# Antibody variants against a Francisella ApeI dehydratase-like domain

The target is the ApeI dehydratase-like domain-containing protein from Francisella.

Target sequence: MNKHLKINNIQNIDDCCVLVSAQVLHECDFFKGHFQERAILPGIAQVDFVINLASQIFGINKLSFGNIPQVKFKKVILPNDDIEIKITNNNNTITFEISVNNQVASQGKIKYE

Starting antibody Fv, numbered sequentially along each chain: VH: QVQLQESGPGLVKPSETLSLTCTVSGFSLRIRGNHWVRQAPGKGLEWLGVIISPDLSLYNTPFTSRLTISVDTSKNQFSLKLSSVTAADTAVYYCARERTLAFAHWGQGTLVTVSS VL: EIVLTQSPDFQSVTPKEKVTITCRASQSVSTNLHWYQQKPDQSPKLLIKHASTLLSGIPSRFSGSGSGTDFTLTINSLEAEDAATYYCQQSRKYPLTFGQGTKLEIK

A model of the two together, with the target as the first chain:
Amino acid sequence: MNKHLKINNIQNIDDCCVLVSAQVLHECDFFKGHFQERAILPGIAQVDFVINLASQIFGINKLSFGNIPQVKFKKVILPNDDIEIKITNNNNTITFEISVNNQVASQGKIKYE
Amino acid sequence: QVQLQESGPGLVKPSETLSLTCTVSGFSLRIRGNHWVRQAPGKGLEWLGVIISPDLSLYNTPFTSRLTISVDTSKNQFSLKLSSVTAADTAVYYCARERTLAFAHWGQGTLVTVSS
Amino acid sequence: EIVLTQSPDFQSVTPKEKVTITCRASQSVSTNLHWYQQKPDQSPKLLIKHASTLLSGIPSRFSGSGSGTDFTLTINSLEAEDAATYYCQQSRKYPLTFGQGTKLEIK
Repeated sequence: MNKHLKINNIQNIDDCCVLVSAQVLHECDFFKGHFQERAILPGIAQVDFVINLASQIFGINKLSFGNIPQVKFKKVILPNDDIEIKITNNNNTITFEISVNNQVASQGKIKYE
Repeated sequence: QVQLQESGPGLVKPSETLSLTCTVSGFSLRIRGNHWVRQAPGKGLEWLGVIISPDLSLYNTPFTSRLTISVDTSKNQFSLKLSSVTAADTAVYYCARERTLAFAHWGQGTLVTVSS
Repeated sequence: EIVLTQSPDFQSVTPKEKVTITCRASQSVSTNLHWYQQKPDQSPKLLIKHASTLLSGIPSRFSGSGSGTDFTLTINSLEAEDAATYYCQQSRKYPLTFGQGTKLEIK
């Protein structure tokens, strides 16, 4: 986590919902193999960020996330981008939205058991 | 039934590291929701920081470079280290446990004096 | 950072009178606002969580109200044992912050 994202702040919207402000680090392992190209944060990395944050913040066991996520990707995320990750935990489902410059970059749902 | 107890040296020299331990009893310590709060003599309460997970802690802005909070669940303890202390760090230090975002459990507090 | 400003800073009060303490936040904290009582040489004690929820074992003369930026702690009939300093605290956004405190004395 800490070599992928720098967490700048967490806001408690309610008991089930947080807004995480972070910066995508250039050193992030998910940019590996892209050093000779323009790097873009892969969709799988975005899902990994959400799972790790949800596990840390809501105390969910990471192994509970065995289901295929339902995700829409709307905008690329680049190294060093400042992002906001809204994470909602209800009914064994993580709902998330990642924004860059107040524009939604991705959103989706991840069921856990 | 839940009890928190701070322990550590009551006197620390300037420029050294203040180190305190909070021991929890009556409840199995989890990593999340372990806070430190301090109160300088005659002053108000000041939140210092919280540990969320082994790799995620949040600290009050003045302390981001000097403060470390850690947890040892096998010992039912969480700890505070504050480096490079000055007289301004003289305070009663409290450990506190969060429940539903409020500090429901507090230790009795321990006075730490920073003096030559 | 969310600044909490309490009013008044101190108040000398006759027993059995009603006391009102306010807490104003520099930005909305929704209902993530909590009230603590601290007696001399003691740890803070949680009285009210989430603006209005009275903790078990706290006398019913204590009540809280408000949401957003304006909050009130009320003691309906002050007793001598209520002489203490009272703090509000927000848990909406890190860093967590306390109000500066309100000291109540008995006349």

All structures and effects on binding described here are computed predictions, not measurements.

## The contacts around target Asn12 and Gln56

What does heavy-chain L101Y do in CDR-H3, where leucine rests against the target's Asn12? The modelled interface deteriorates relative to the starting design, which remains the template, the best design so far and the basis for the next step. The variant cannot be placed reliably on the target. Tyrosine's rigid ring may fit poorly in a space that suits leucine.

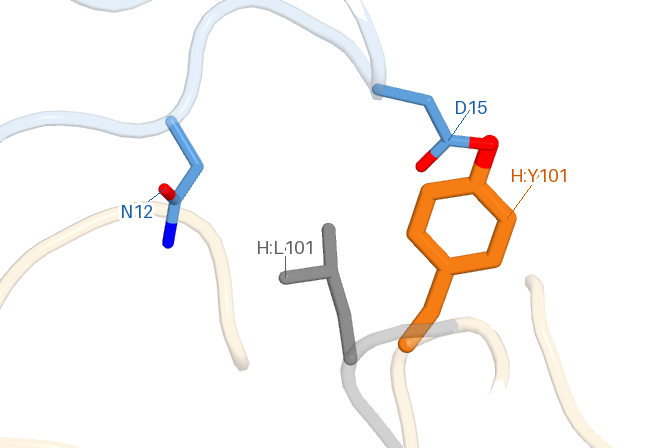
Heavy-chain L101Y overlaid on the template's pose, with the old side chain in gray, the new one in orange, and target Asn12 and Asp15 in blue. In every panel, a dashed line is a polar contact in that particular model; some don't hold up in repeat predictions, and the text doesn't count them.

How do heavy-chain D55I and light-chain S91D fare together? Heavy-chain Asp55 grazes the target's Gln56, while the backbone of light-chain Ser91 hydrogen-bonds to the target's Asn12. The pair is computed to be strongly unfavorable and is dropped. No dependable binding geometry emerges, and this step cannot separate the effect of removing a negative charge at one site from that of adding one at the other.

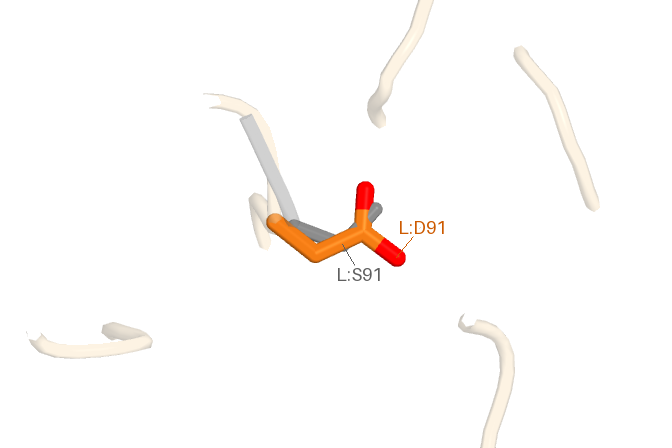
Light-chain S91D overlaid on the template's pose, with no target residue near enough to draw.

Can heavy-chain L101F take over leucine's contact with the target's Asn12? This variant is a poorer predicted binder, so leucine stays. The antibody adopts a different pose, with Phe101 against the target's Gln11 and Ile13. Since phenylalanine lacks tyrosine's hydroxyl, side-chain shape is the likelier problem for both.

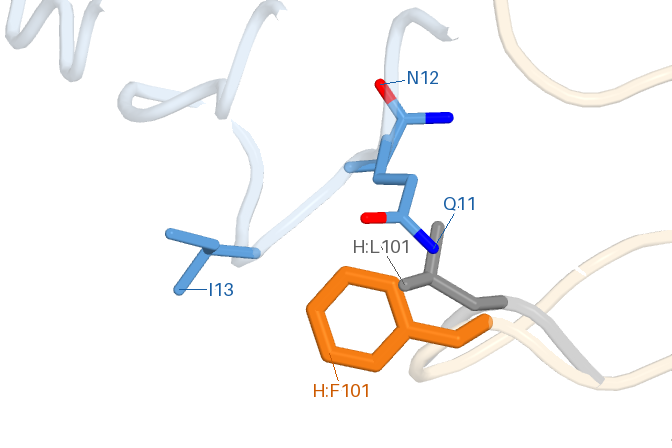
Heavy-chain L101F with target Gln11, Asn12 and Ile13, the template overlaid on the variant's pose.

What follows from heavy-chain S53I in CDR-H2? Serine both lies against the target's Gln56 and hydrogen-bonds to it. The substitution is expected to reduce affinity greatly and is not kept. The variant's placement is uncertain, but isoleucine has no hydroxyl to offer and probably crowds a site suited to a small polar residue.

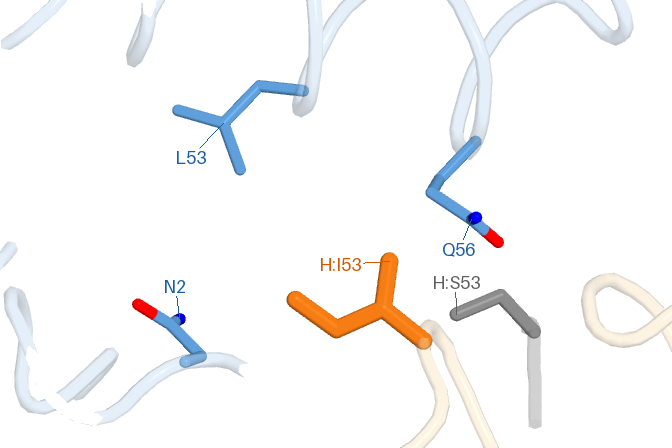
Heavy-chain S53I with target Asn2, Leu53 and Gln56.

Does heavy-chain T100H matter, given that this CDR-H3 threonine has no consistent contact with the target? The modelled interface improves, and His100 joins the template. Histidine just reaches the target's Asp15. A longer polar side chain may complement that carboxylate, although so light a contact is only a partial explanation.

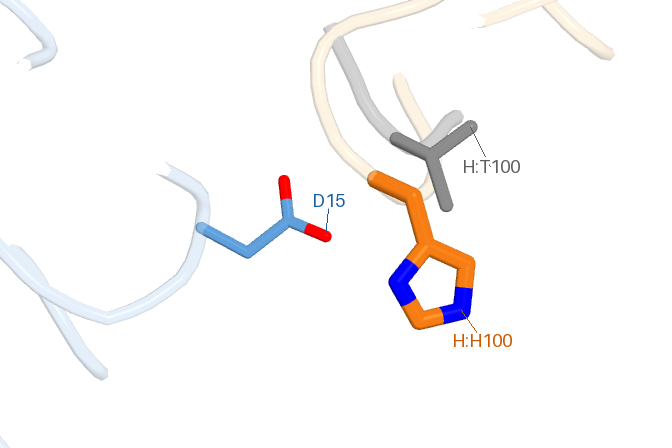
Heavy-chain T100H with target Asp15.

## CDR-L3 along the target's strand

What happens with light-chain K93Y, at a lysine that lies against the target's Asn9? Predicted binding is about the same, and the template keeps lysine. Tyr93 leans on the target's Gln11 instead, and light-chain Arg92 gains a hydrogen bond to that residue. Heavy-chain His100 and Leu101 also settle against the target's Asp15 and Asp14, respectively. These added contacts bring no clear net benefit.

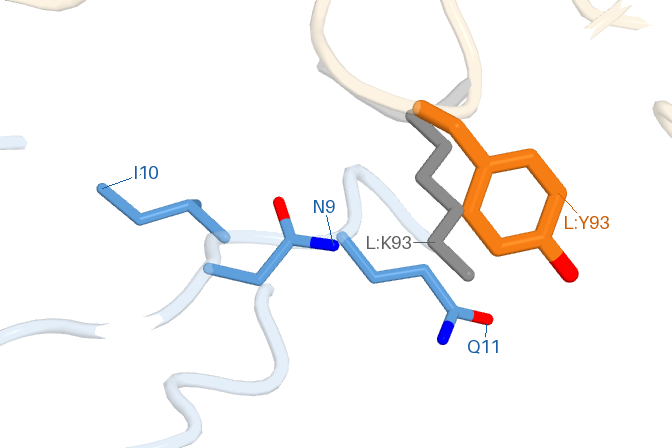
Light-chain K93Y with target Asn9, Ile10 and Gln11.

How does the interface respond to light-chain R92Q? Arginine pairs backbone to backbone with the target's Asn12, hydrogen-bonds through its side chain to the backbone of Asn12 and Ile13, and lies along Ile13. The substitution is computed to be unfavorable and is set aside. Gln92 only brushes the target's Gln11, which suggests that arginine's reach helps hold this loop against the strand.

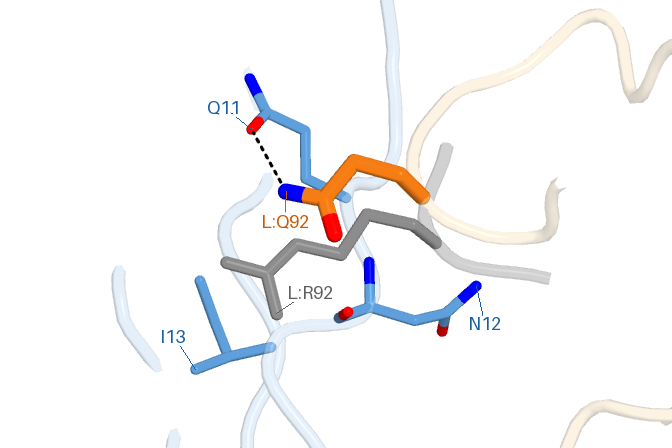
Light-chain R92Q with target Gln11, Asn12 and Ile13.

## The heavy-chain loops

What is the effect of heavy-chain D55S, where aspartate makes only glancing contact with the target's Gln56? Expected affinity is essentially unchanged, and so Asp55 stays. Ser55 forms a hydrogen bond to Gln56, while heavy-chain Ile52 loses its contact with the target's Ile57. The gain and the loss may offset each other.

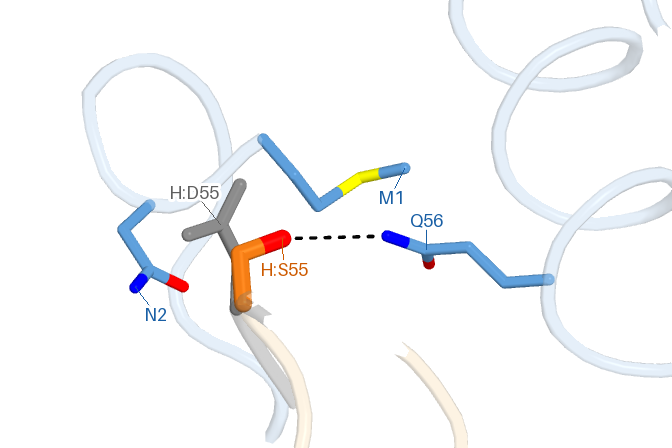
Heavy-chain D55S with target Met1, Asn2 and Gln56.

How does heavy-chain L101Y fare now that His100 is its neighbor? Leu101 still sits against the target's Asn12 in this template. The variant is a much poorer predicted binder and is discarded. Again it has no well-defined position on the target, so the neighboring histidine does not appear to make room for the ring.

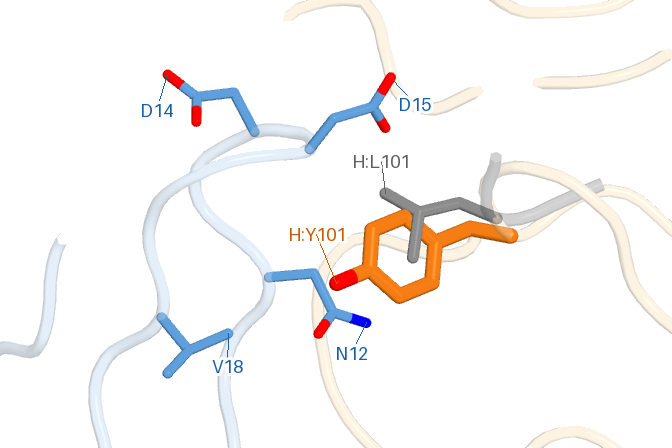
Heavy-chain L101Y with target Asn12, Asp14, Asp15 and Val18.

What does heavy-chain R32L change in CDR-H1? Arginine rests on the target's helical Ile57 and hydrogen-bonds to its backbone. The modelled interface deteriorates sharply, and Arg32 is retained. No trustworthy contacts can be read from the variant. Leucine is hydrophobic like Ile57, but its side chain cannot donate a hydrogen bond, which may be an important part of arginine's role.

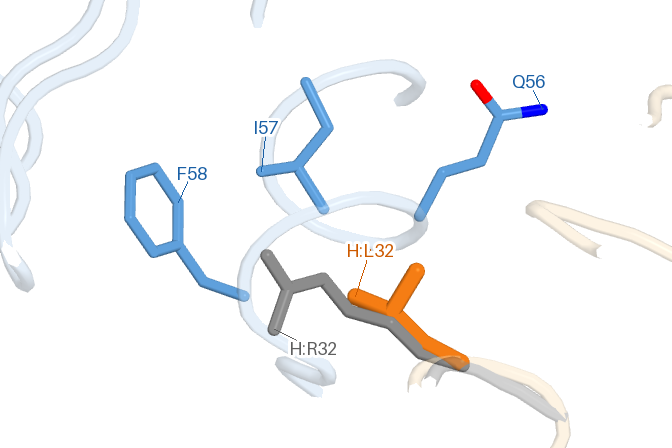
Heavy-chain R32L overlaid on the template's pose, with target Gln56, Ile57 and Phe58.

Does a smaller side chain, through heavy-chain L101V, suit the spot where leucine meets the target's Asn12? This step is expected to reduce affinity substantially, leaving the template as it is. The antibody finds no reliable orientation. Valine is shorter and branches nearer the backbone, so together with the aromatic variants it suggests a site that favors leucine's particular length and shape.

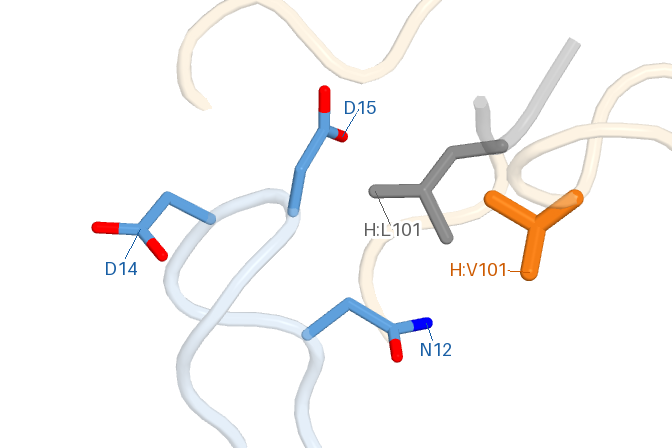
Heavy-chain L101V with target Asn12, Asp14 and Asp15.

What comes of combining heavy-chain S53K and L56V? Ser53 touches and hydrogen-bonds to the target's Gln56, and Leu56 makes a hydrophobic contact with the target's Ile7. The combination is computed to be highly unfavorable, and neither substitution is kept. The binding geometry is unresolved. Lysine may be too large at position 53, as isoleucine seems to be, and valine may fall short of Ile7, but their effects cannot be separated.

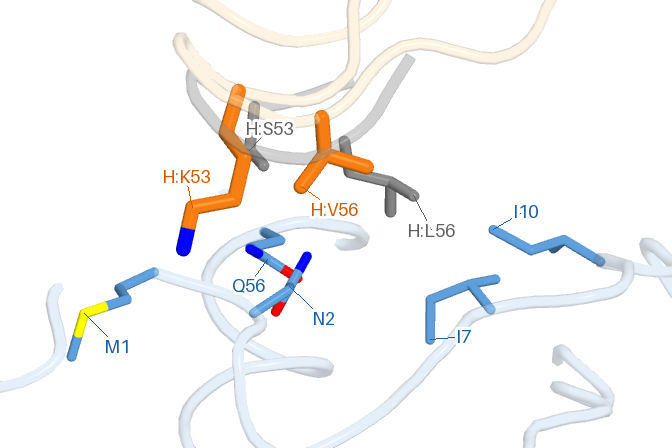
Heavy-chain S53K and L56V overlaid on the template's pose, with target Met1, Asn2, Ile7, Ile10 and Gln56.

Does reversing a charge with heavy-chain D55K alter binding, where aspartate skims the target's Gln56? The modelled interface holds about level, and the template is unchanged. Lys55 makes faint contact with the target's Met1 and Gln56. Acidic, neutral and basic residues perform similarly here, so charge at this position probably matters little.

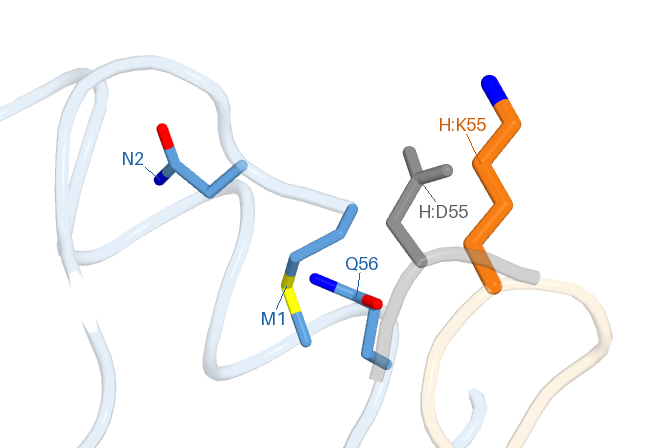
Heavy-chain D55K with target Met1, Asn2 and Gln56.

## The target's strand and the rim of the interface

How do heavy-chain L58F and light-chain K93I act together? Heavy-chain Leu58 contacts the target's Ile10, and light-chain Lys93 contacts the adjacent Asn9. The result is a far better predicted binder, and both substitutions enter the template.

Phe58 spans the target's Asn9 and Ile10, while Ile93 maintains the Asn9 contact. Heavy-chain His100 and Leu101 gain packing against the target's Asp15 and Asp14, respectively. Meanwhile heavy-chain Ile52 loses contact with the target's Ile57, and light-chain Arg92 loses its hydrogen bond to the backbone of the target's Ile13. Broader nonpolar coverage of the strand is a plausible reason for the gain, though neither substitution can be credited alone.

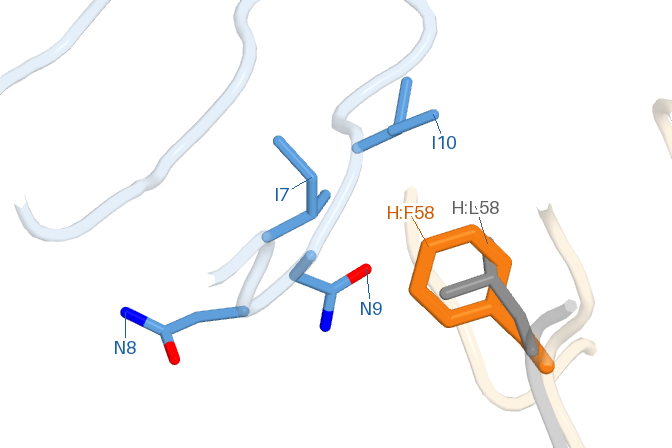
Heavy-chain L58F with target Ile7, Asn8, Asn9 and Ile10.

What happens when light-chain R92S accompanies light-chain Y94T? Arg92 now lies across the target's Gln11 and Ile13 and pairs with the backbone of Asn12. Tyr94 covers the target's Ile10 and hydrogen-bonds through its backbone to Asn9. The modelled interface deteriorates severely, so both original residues stay.

Ser92 preserves the backbone pairing, Thr94 hydrogen-bonds to the backbone of the target's Ile10, and heavy-chain Phe58 reaches the target's Ile7. However, the packing from both large side chains disappears, as does the contact of heavy-chain Leu101 with the target's Asp14. Hydrogen bonds apparently do not make up for that lost surface, although each substitution's share is unknown.

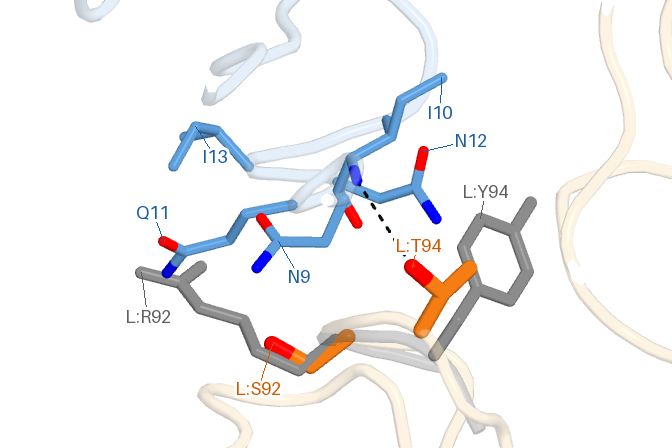
Light-chain R92S and Y94T with the target's Asn9 through Ile13.

What does removing a side chain with heavy-chain I31G do, when this CDR-H1 isoleucine has no stable target contact? The substitution is expected to enhance affinity and is carried forward. Gly31 lightly touches the target from Gln56 to Gly59. Its neighbor, heavy-chain Arg32, gains a backbone-to-backbone hydrogen bond with the target's Ile57, and heavy-chain Leu101 reaches the target's Asp15. Glycine's small size and flexibility may let the loop settle closer to the end of the helix.

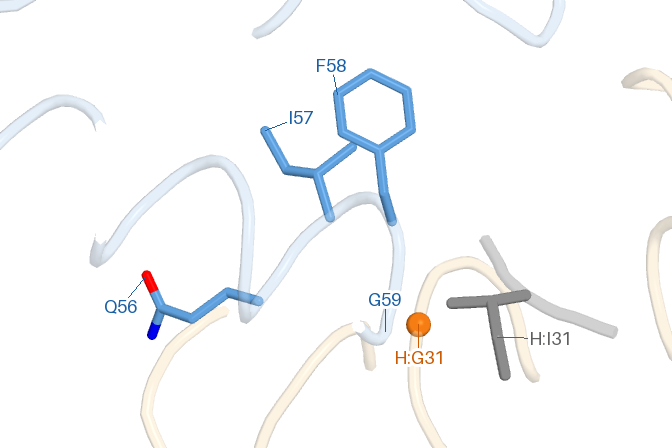
Heavy-chain I31G with target Gln56, Ile57, Phe58 and Gly59.

How does the reversion heavy-chain H100T combine with light-chain S91Y? His100 now rests against the target's Asp15 and hydrogen-bonds to it, while the Ser91 backbone bonds to the target's Asn12. The pair is computed to be roughly neutral and is not adopted.

Thr100 still contacts Asp15 but lacks the hydrogen bond. Tyr91 keeps the backbone bond and adds packing against Asn12, while heavy-chain Arg32 loses its packing against the target's Ile57. Since histidine was favored over threonine earlier, tyrosine may be compensating, but it is not tested alone.

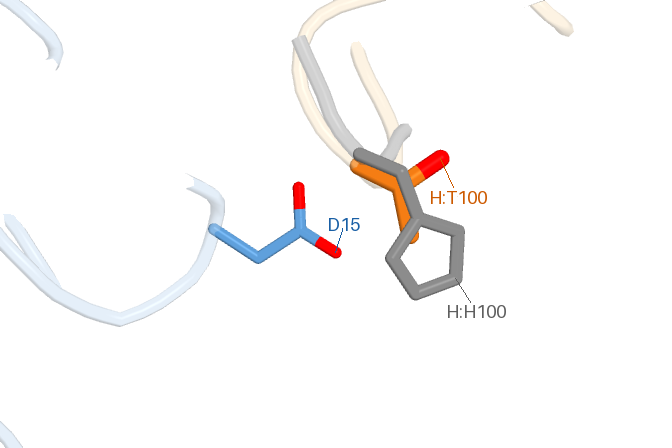
Heavy-chain H100T with target Asp15.

## The interface as a whole

The best design in the series carries heavy-chain I31G, L58F and T100H with light-chain K93I. It is a far better predicted binder than the start, and its interface is modelled with confidence.

Its sequence: VH: QVQLQESGPGLVKPSETLSLTCTVSGFSLRGRGNHWVRQAPGKGLEWLGVIISPDLSFYNTPFTSRLTISVDTSKNQFSLKLSSVTAADTAVYYCARERHLAFAHWGQGTLVTVSS VL: EIVLTQSPDFQSVTPKEKVTITCRASQSVSTNLHWYQQKPDQSPKLLIKHASTLLSGIPSRFSGSGSGTDFTLTINSLEAEDAATYYCQQSRIYPLTFGQGTKLEIK

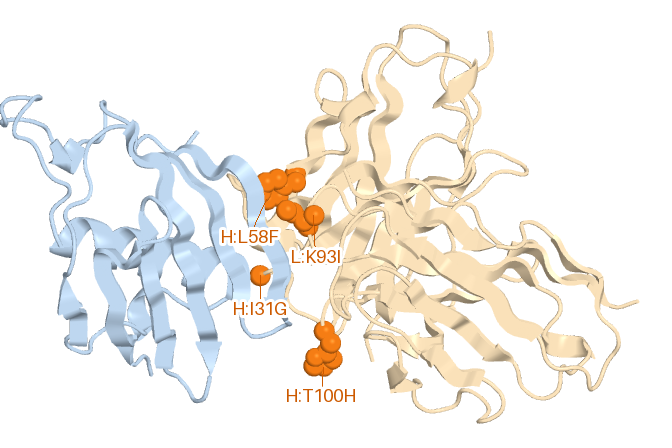
The whole complex, with the target in pale blue, the antibody in pale orange, and the side chains that differ from the start as orange spheres.

Along the target's strand from Ile7 to Asp14, the predictions favor backbone hydrogen bonds supported by substantial side chains. Light-chain Asn32, Ser91, Arg92 and Tyr94 supply hydrogen bonds to the target's Asn12 or Asn9, with the long arginine covering Gln11 and Ile13 and the aromatic tyrosine covering Ile10. Heavy-chain Leu56 meets the target's Ile7, and the nonpolar heavy-chain Phe58 and light-chain Ile93 are favored as a pair around its Asn9 and Ile10. In CDR-H3, the preferred residues are a medium-sized aliphatic leucine at position 101 and a histidine at 100 that can hydrogen-bond to the target's Asp15.

At the target's helical Gln56 and Ile57, the predictions favor a small polar serine at heavy-chain position 53 and a long hydrogen-bond donor, arginine, at heavy-chain 32, with glycine beside it at 31. Heavy-chain position 55 accepts aspartate, serine or lysine.

The substitutions to avoid, on these predictions, are aromatic residues or valine at heavy-chain 101, bulk at heavy-chain 53, leucine at heavy-chain 32, and shorter side chains at light-chain 92. Heavy-chain D55I and L56V and light-chain S91D and Y94T appear only in unfavorable pairs, so they call for caution although their individual effects are unknown.